# Substitutions in a nanobody modeled against protein N-terminal glutamine amidohydrolase

The nanobody covers a surface made mostly of loops, with short stretches of strand and helix, on the protein N-terminal glutamine amidohydrolase of a Planctomycetota bacterium. The surface mixes hydrophobic side chains with acidic and basic ones. All structures and binding outcomes here are computed predictions, not measurements.

Target sequence: MTARHGFDYQPFYCEENVWRWCQHPRVRGEEILVAVIANALGMVRCRQQRASGAQPFVDWDYHVVGFARWAGGWSAWDFDSAFGLPASALEYLSGTFSADDAPELRPTFRVMSGALYVRALKSDRSHMRHRDGRWLQEPPEWAAPDAGSHTLEDLIDMERSDPGEVVDLRRLRERLADPPA

Starting nanobody: QVQLVESGGGSVQAGGSLRLSCAASGSTDSIYAMAWFRQAPGKGREGVAVIGFRTSYVDAVKGRFTISQDNAKNTLYLQMNSLKPEDTAMYYCAAETEYSGGRSGMRPSNSDYWGQGTQVTVSS

A model of the two together, with the target as the first chain:
């Protein structure tokens, strides 16, 4: 799969899918947020994921999703979600994450503006290679984000205070429920 | 084809330390992550720590155990400090060679290769 609804898409490269989404002509002029999703265990339980097959969830090592403020509400842009592209943000959060999951499987979110995410994500894709240099999963055909350095692990590390703001699911729901001024 | 051999287990008093080693041989370049698991008598095998793209620990050992590796020697280590009687278990080294995203070394089904185990016994 190389596209979804006219947006570029590469399986397993969620950070780059959202990085390109932020810059798409239909999106880049809008009020958008990006959430990097992780936890200390490297197993964030996500329901309603196309990659789960017959299972009710996928435990992602990390994940990245976009949110866009369109006409009267926030929409969620999870390129791997079974909810559709986009979905209502609050419905997406409620269907994807559960407060009943064991604490170590629950998400933490690093939330930032789309503009900040585009500047902050730098990847040489080294995290996707075997020790012998073979790809763990085939990379996108587009150029890697600013491959002179590599910041992905910093974005995933929820002990770091920068960039953006680190929040839990309750706080993210509150932020996405508030109408803009 | 990866072979894993653990060593460094033994008996120690509570509060003591042990360092486990795991020597990897064979097609070690195919490994992308390694992990330690443990199994207490009558219990299932459970994850302890994983090292790969990121390093992760279960809460029960955070701050006390440190996973590390020396890729030049193809050796995985687990430094275990402030040991408690509940840490008593057979400890297994494991390796992952297939990546599918959304996978962590904390589930036994994620690992393709296993060592024979080394016993750790912590007396009170």
């Amino acid at each position: 799969m190389t596209a979804r609804h006219g947006f570029d898409y590469q399986p397993f490269y969620c950070e780059e899918n959202v990085w390109r989404w932020c810059q798409h002509p239909r999106v880049r002029g809008e009020e958008i947020l990006v959430a990097v999703i992780a936890n200390a265990l490297g197993m964030v339980r996500c329901r309603q994921q196309r990659a789960s097959g017959a299972q009710p969830f996928v435990d992602w090592d990390y994940h990245v999703v976009g949110f866009a403020r369109w006409a009267g509400g926030w929409s969620a842009w999870d390129f791997d979600s079974a909810f559709g592209l986009p979905a209502s943000a609050l419905e997406y959060l409620s269907g994807t994450f559960s407060a009943d999951d064991a604490p170590e499987l629950r998400p933490t979110f690093r939330v930032m503006s789309g503009a900040l995410y585009v500047r902050a994500l730098k990847s040489d894709r080294s995290h996707m290679r075997h020790r012998d240099g073979r790809w763990l999963q085939e990379p996108p055909e587009w150029a890697a984000p600013d491959a002179g350095s590599h910041t992905l692990e910093d974005l995933i590390d929820m002990e770091r205070s920068d960039p953006g703001e680190v929040v839990d699911l309750r706080r993210l729901r509150e932020r996405l429920a508030d109408p803009p001024a | 084809q990866v072979q894993l051999v653990e060593s460094g287990g033994g008996s120690v008093q509570a509060g003591g330390s042990l360092r486990l080693s795991c020597a990897a041989s064979g097609s070690t370049d195919s490994i992308y992550a390694m992990a330690w698991f443990r199994q207490a008598p009558g219990k299932g095998r459970e994850g302890v720590a994983v090292i790969g793209f990121r390093t992760s620990y279960v809460d029960a050992v955070k701050g006390r155990f440190t996973i590390s590796q020396d890729n030049a020697k193809n050796t995985l280590y687990l430094q275990m400090n402030s040991l408690k009687p509940e840490d008593t278990a057979m400890y297994y080294c494991a390796a992952e060679t297939e990546y599918s995203g959304g996978r962590s070394g904390m589930r036994p089904s994620n690992s393709d290769y296993w060592g024979q185990g080394t016993q750790v016994t912590v007396s009170s």

Numbering runs sequentially along each chain, without an antibody scheme. Residues belong to the nanobody unless marked as the target's. Each candidate is built on and compared with the template, the best design up to that point.

(1) This candidate combines Y32R, Y57E and G102Y. Y32 in CDR1 rests on target L136, Y57 in CDR2 has no steady partner, and G102 in CDR3 grazes target V58 through D61. Engineered into the template, the substitutions are predicted to loosen binding greatly. No reliable complex emerges. Tyrosine may crowd the space beside the target strand, though either new charge could also be responsible.

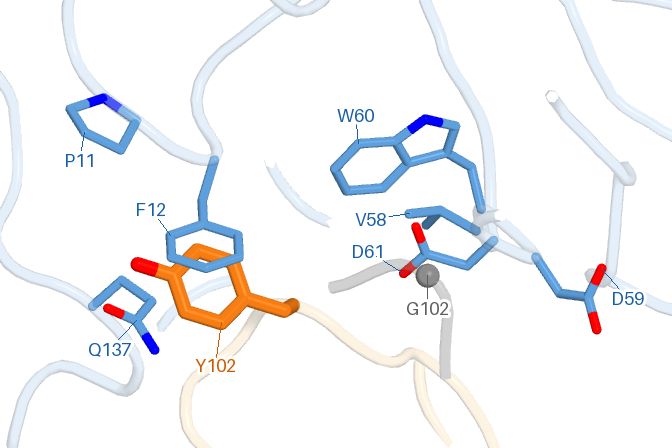
G102Y, overlaid on the earlier pose, near target V58 through D61, with the old side chain gray, the new one orange and target residues blue. Here and below, any dashes link polar atoms that lie close in one sampled model; some don't hold up in repeat predictions, and the text doesn't count them.

(2) Y32F removes a hydroxyl from the ring against target L136. F53P replaces a CDR2 ring nestled among target Y62, H127, L152, E153 and I156. If we introduce both, we see much looser predicted binding. The placement becomes uncertain. Proline is the likelier cause, since it removes the ring and constrains the backbone.

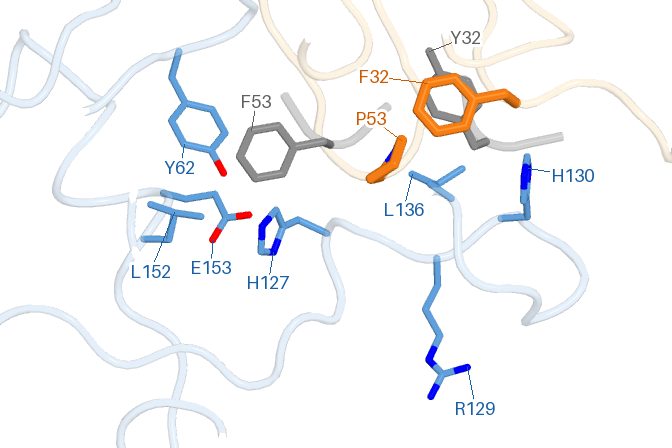
F53P and Y32F with target Y62, H127, L136, L152 and E153.

(3) R54L, S104G and R107Y come together. R54 in CDR2 hydrogen-bonds to the backbone of target N39 and D61 and touches target I156. In CDR3, S104 and R107 lie against target M43, and R107 forms a salt bridge with target D59 near the like-charged target R45. The set weakens predicted affinity. No dependable pose results, possibly because neither replacement reproduces arginine's polar contacts.

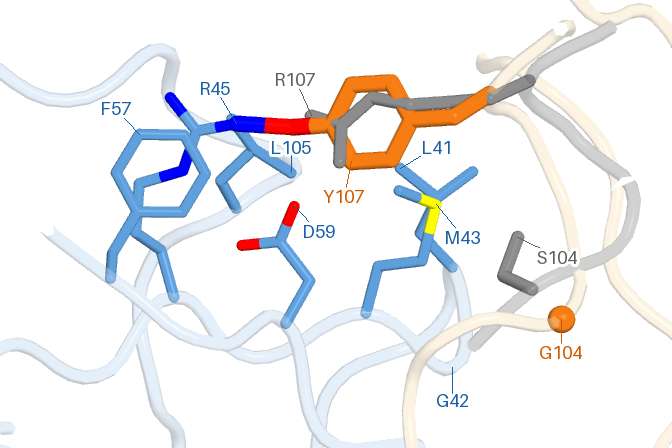
R107Y and S104G with target M43, R45 and D59.

(4) S30N alters a CDR1 residue whose backbone hydrogen-bonds to target H130. Placed in the template, it loosens modeled binding. The nanobody has no well-defined position, which the contacts do not explain, since asparagine retains the same backbone groups.

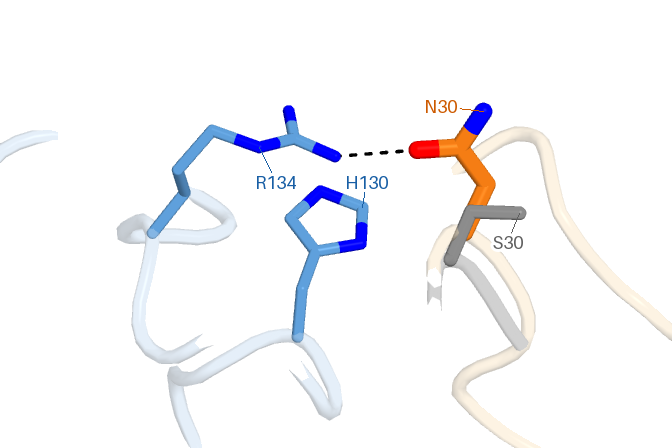
S30N with target H130 and R134.

(5) Y99V, G101V and R107E all fall in CDR3. Y99 lies against target M128, L136 and Q137, with a backbone hydrogen bond to the last. G101 skims target F12 and W60, and R107 pairs with target D59. With all three introduced, expected binding is far looser. No credible complex forms. Glutamate may repel target D59, and valine at 99 may fall short of the hydrophobic patch.

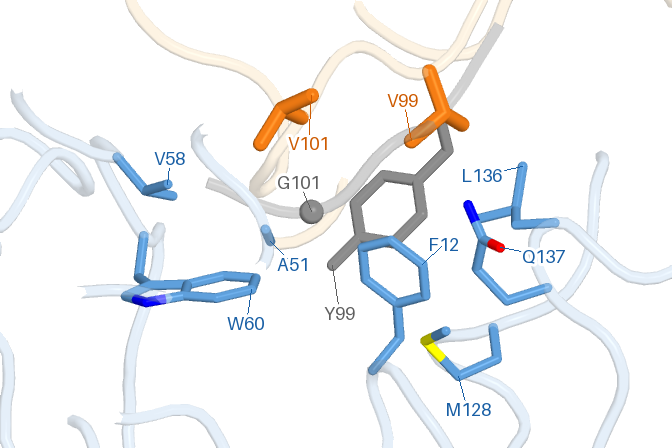
Y99V and G101V with target F12, W60, M128, L136 and Q137.

(6) Y99L alone replaces the ring on target M128, L136 and Q137. It improves predicted affinity and is carried forward. Leucine keeps its packing on target L136 and Q137. CDR1 residues D29, S30 and I31 lose their contacts, while framework F37 meets target M43, K62 pairs with target E159, and E46 nears the like-charged target E104. The gain may reflect this resettling more than leucine's own fit.

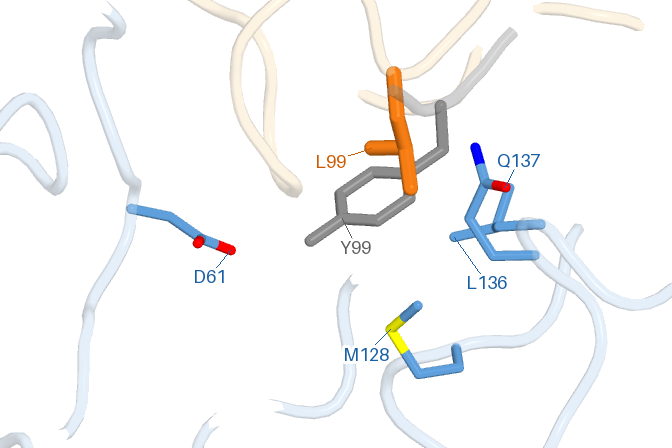
Y99L with target M128, L136 and Q137.

(7) G52R and S56I in CDR2 accompany the reversion L99Y. G52 has no steady partner, S56 touches target L41, and L99 touches target L136 and Q137. Built into the template, the three tighten predicted binding, and all are kept. The pose shifts. R52 forms a salt bridge with target D61 and a hydrogen bond to the backbone of target H127. I56 sits on target L41, and Y99 spans target F12, M128, L136 and Q137. D29 and S30 re-engage, while the F37 and E46 contacts disappear. Charge pairing and better hydrophobic coverage are both plausible causes, but no substitution is isolated.

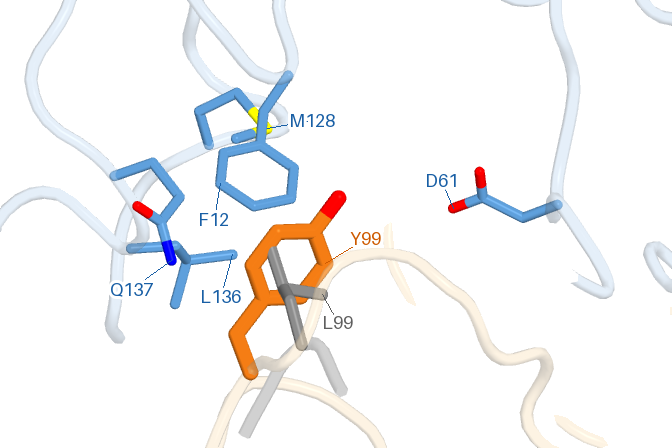
L99Y with target F12, M128, L136 and Q137.

(8) R54G removes the side chain that hydrogen-bonds to the backbone of target D61. If we introduce it, we see much looser computed binding. The model finds no trustworthy pose. Arginine probably anchors CDR2 here, and glycine may also make the loop too flexible.

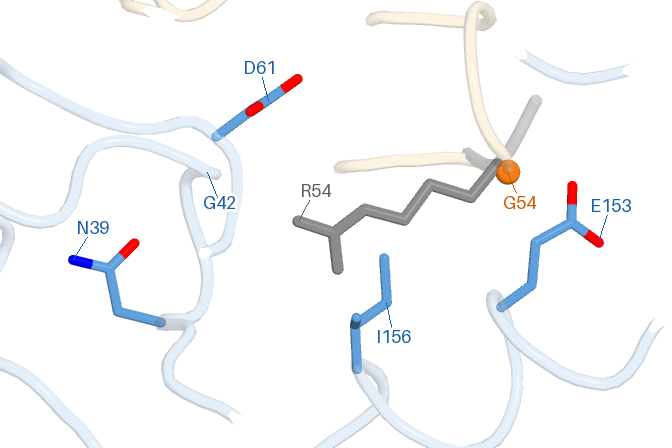
R54G with target N39, D61, E153 and I156.

(9) This candidate carries S30H, G101D and S104F. S30 bonds through its backbone to target H130, and G101 brushes target F12 and W60. S104 touches target M43 and hydrogen-bonds to the backbone of target G42. Together the substitutions weaken predicted affinity. H30 keeps its bond and adds one to target R134, while D101 only grazes target F12. F104 moves onto target W60 and D61, pairing backbones with target D59. D29 disengages and R52 loses its bond to target H127. Placing an aspartate beside a hydrophobic patch may contribute to the decline.

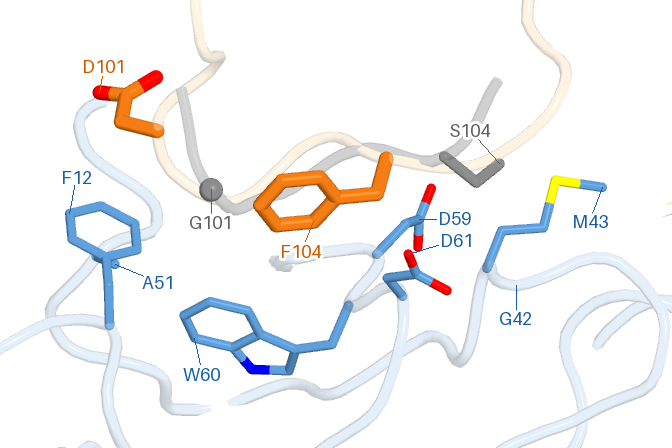
S104F and G101D with target F12, G42, M43, W60 and D61.

(10) S104G alone removes the side chain beside target G42 and M43. Engineered into the template, it roughly preserves predicted binding and is not adopted. Glycine makes a backbone hydrogen bond with target D59. That may offset the loss of serine's contacts and of those from D29, R52 and M106 to target R131, H127 and M43, respectively.

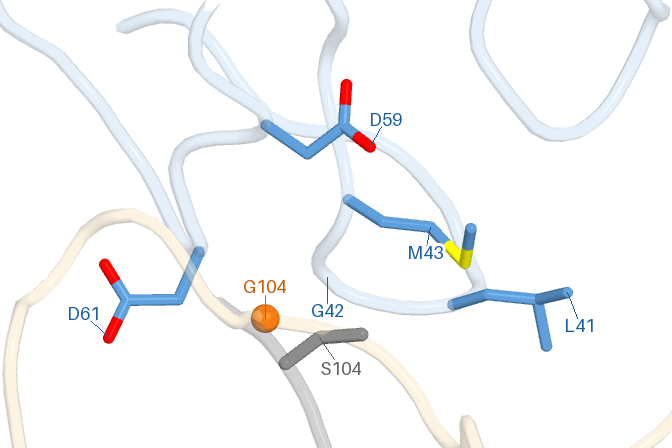
S104G with target G42, M43 and D59.

(11) R52K changes the residue linking target D61 and H127, and Y57G removes a ring that scarcely reaches target L41. With both in place, we see far looser modeled binding. No convincing arrangement remains. Lysine keeps the charge but may miss arginine's hydrogen-bond geometry, and glycine could destabilize CDR2.

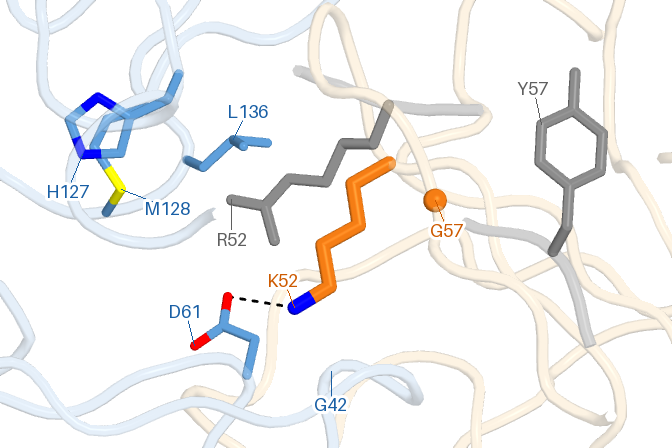
R52K and Y57G with target D61, H127 and M128.

(12) A33T alters a CDR1 residue with no steady partner, R52G removes the link to target D61 and H127, and R107Y replaces the salt-bridge partner of target D59. The combination weakens expected affinity. T33 and G52 make no lasting contact. Y107 lies on target M43 and D59 and hydrogen-bonds to the latter, while F53 gains target L152. These neutral contacts perhaps compensate poorly for the lost charge pairs.

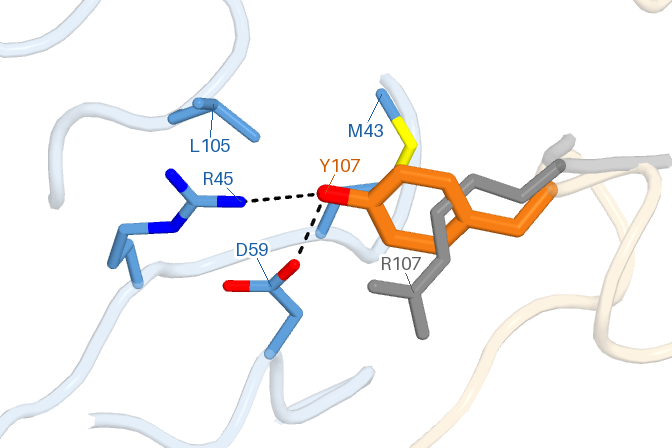
R107Y with target M43, R45 and D59.

(13) F53D replaces the ring among target Y62, H127, E153 and I156. In the template, it is predicted to loosen binding greatly. The complex is no longer reliably defined. Aspartate likely leaves a hydrophobic space unfilled and brings negative charge near target E153 and D61.

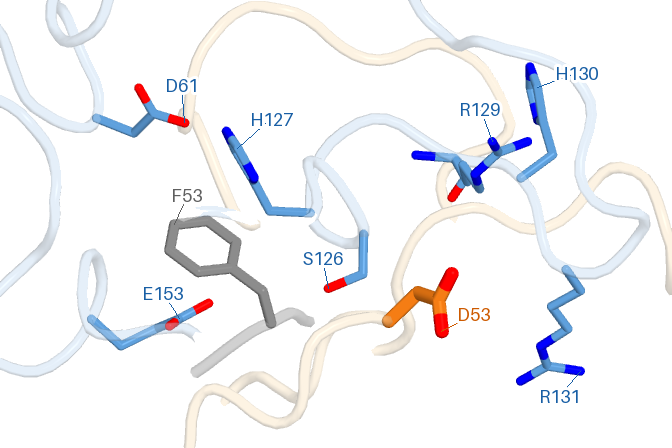
F53D, overlaid on the earlier pose, with target D61, H127 and E153.

(14) Y99Q replaces the ring on target F12, M128, L136 and Q137, and G101M adds a side chain where glycine skims target F12 and W60. If we introduce them, we see looser predicted binding. Q99 retains only target L136, and M101 takes over the ring's other partners. D29 disengages and R52 loses target H127. Covering the same patch from a different position apparently does not suffice.

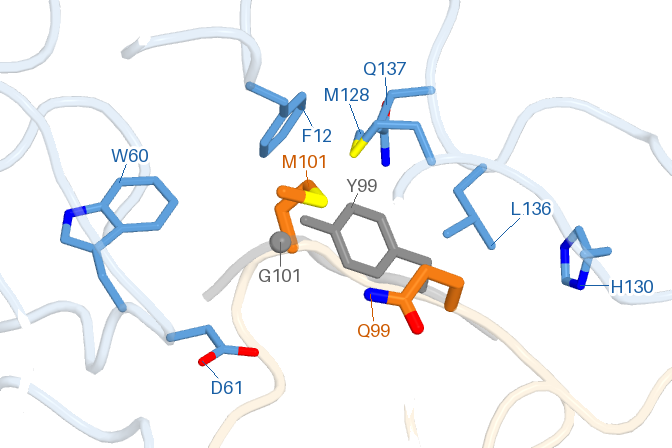
G101M and Y99Q with target F12, M128, L136 and Q137.

(15) Y32N, R52G and R103L are combined. Y32 rests on target L136, R52 links target D61 and H127, and R103 in CDR3 lightly touches target G42, D59 and D61. The set sharply weakens predicted affinity. N32 still reaches target L136, but G52 and L103 have no steady partners. F53 and R54 gain contacts with target L152 and N39, respectively. Removing two positive charges beside the target's aspartates may outweigh those gains.

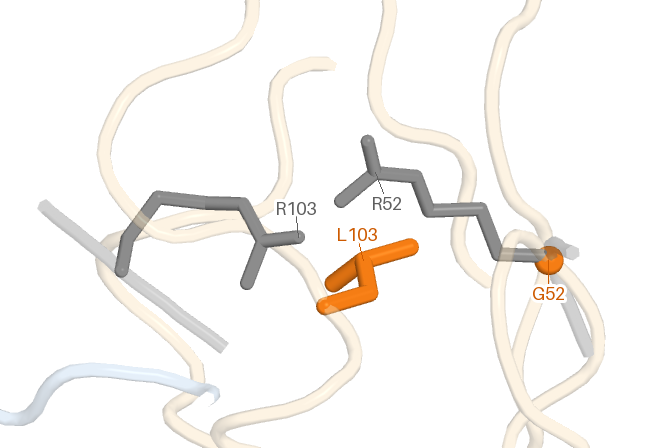
R103L and R52G, with the earlier nanobody overlaid on the new pose and no target residue near enough to draw.

(16) D59S in CDR2 and S111Y in CDR3 change nanobody residues that have no steady target contact. Engineered into the template, they tighten predicted binding greatly, and both are carried forward. Neither new residue has a steady partner either. Elsewhere, R54 gains target E153, nanobody V58 gains target L41, and S104 gains target D59, while D29 disengages and R52 loses target H127. The effect seems indirect, perhaps through loop shape or reduced negative charge, and cannot be assigned to either substitution.

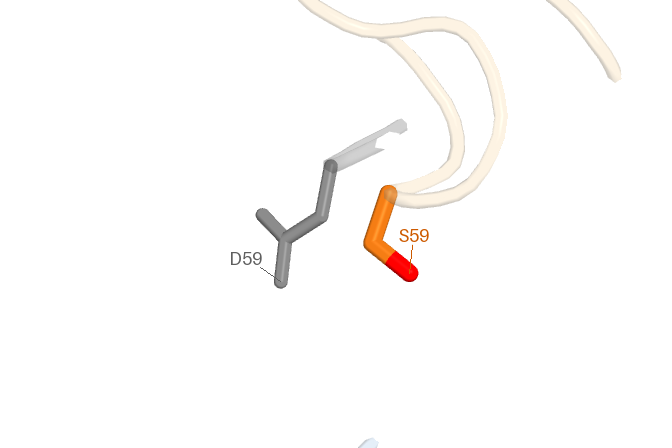
D59S in the nanobody, with no target residue near enough to draw.

(17) I31L changes a CDR1 side chain resting on target R131, and G101L enlarges the glycine near target F12 and W60. With both introduced, we see looser computed binding. L31 keeps target R131 and adds a backbone hydrogen bond to it, and L101 meets target F12. However, Y99 loses target Q137 and F53 loses target D61, suggesting that added bulk nudges neighboring residues out of place.

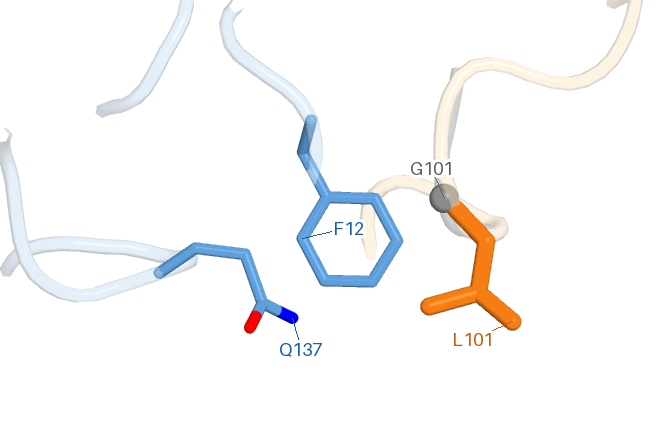
G101L with target F12 and Q137.

(18) Y32R replaces the ring on target L136, and G101T the glycine by target F12 and W60. The pair greatly weakens predicted affinity. R32 touches target H130 and L136, and T101 touches target F12 and M128. Y99 loses target M128, and I31 and framework Q69 lose target R131, which N71 now touches. Threonine may displace Y99, and arginine may suit this already basic loop poorly.

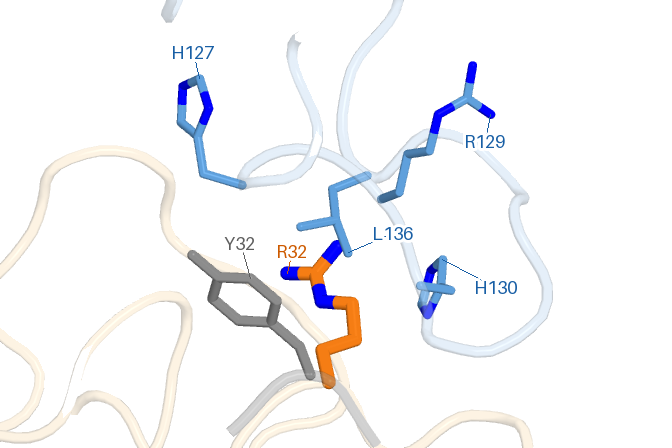
Y32R with target H127, R129, H130 and L136.

The best design is candidate 16, which differs from the start by G52R, S56I, D59S and S111Y. Its modeled interface is well defined, and it is predicted to bind far better than the starting nanobody.

Final nanobody: QVQLVESGGGSVQAGGSLRLSCAASGSTDSIYAMAWFRQAPGKGREGVAVIRFRTIYVSAVKGRFTISQDNAKNTLYLQMNSLKPEDTAMYYCAAETEYSGGRSGMRPSNYDYWGQGTQVTVSS

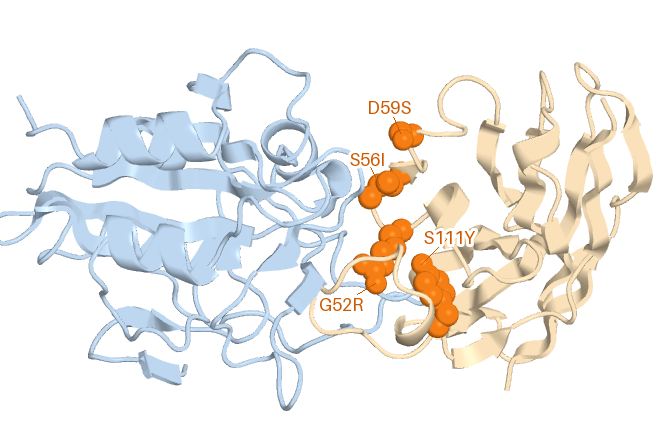
The final complex, with the target pale blue, the nanobody pale orange and the side chains that differ from the start as orange spheres.

Against this target, the predictions favor a hydrophobic ring at 53, among target Y62, H127 and I156, and arginine at 54, beside target D61. Single substitutions support these two positions most directly. Arginines at 52 and 107, paired with target D61 and D59, also appear favorable, although they change only in combinations. Position 99 suits a sizable hydrophobic residue, leucine or tyrosine, against target L136 and Q137. In the final model, I56, V58 and M106 cover target L41, and M106 also covers target M43. S30, I31 and Y32 hold the loop from target H130 to L136. Position 104 tolerates serine or glycine, and S59 with Y111 is favored as a pair despite lying off the contact surface.

The predictions argue against aspartate at 53, glycine at 54 and asparagine at 30. They also caution against replacing Y32 or adding a side chain at G101: every such candidate fares worse, though always with other substitutions present. New contacts are not enough in themselves, since several candidates gain them while disturbing existing ones and lose predicted affinity.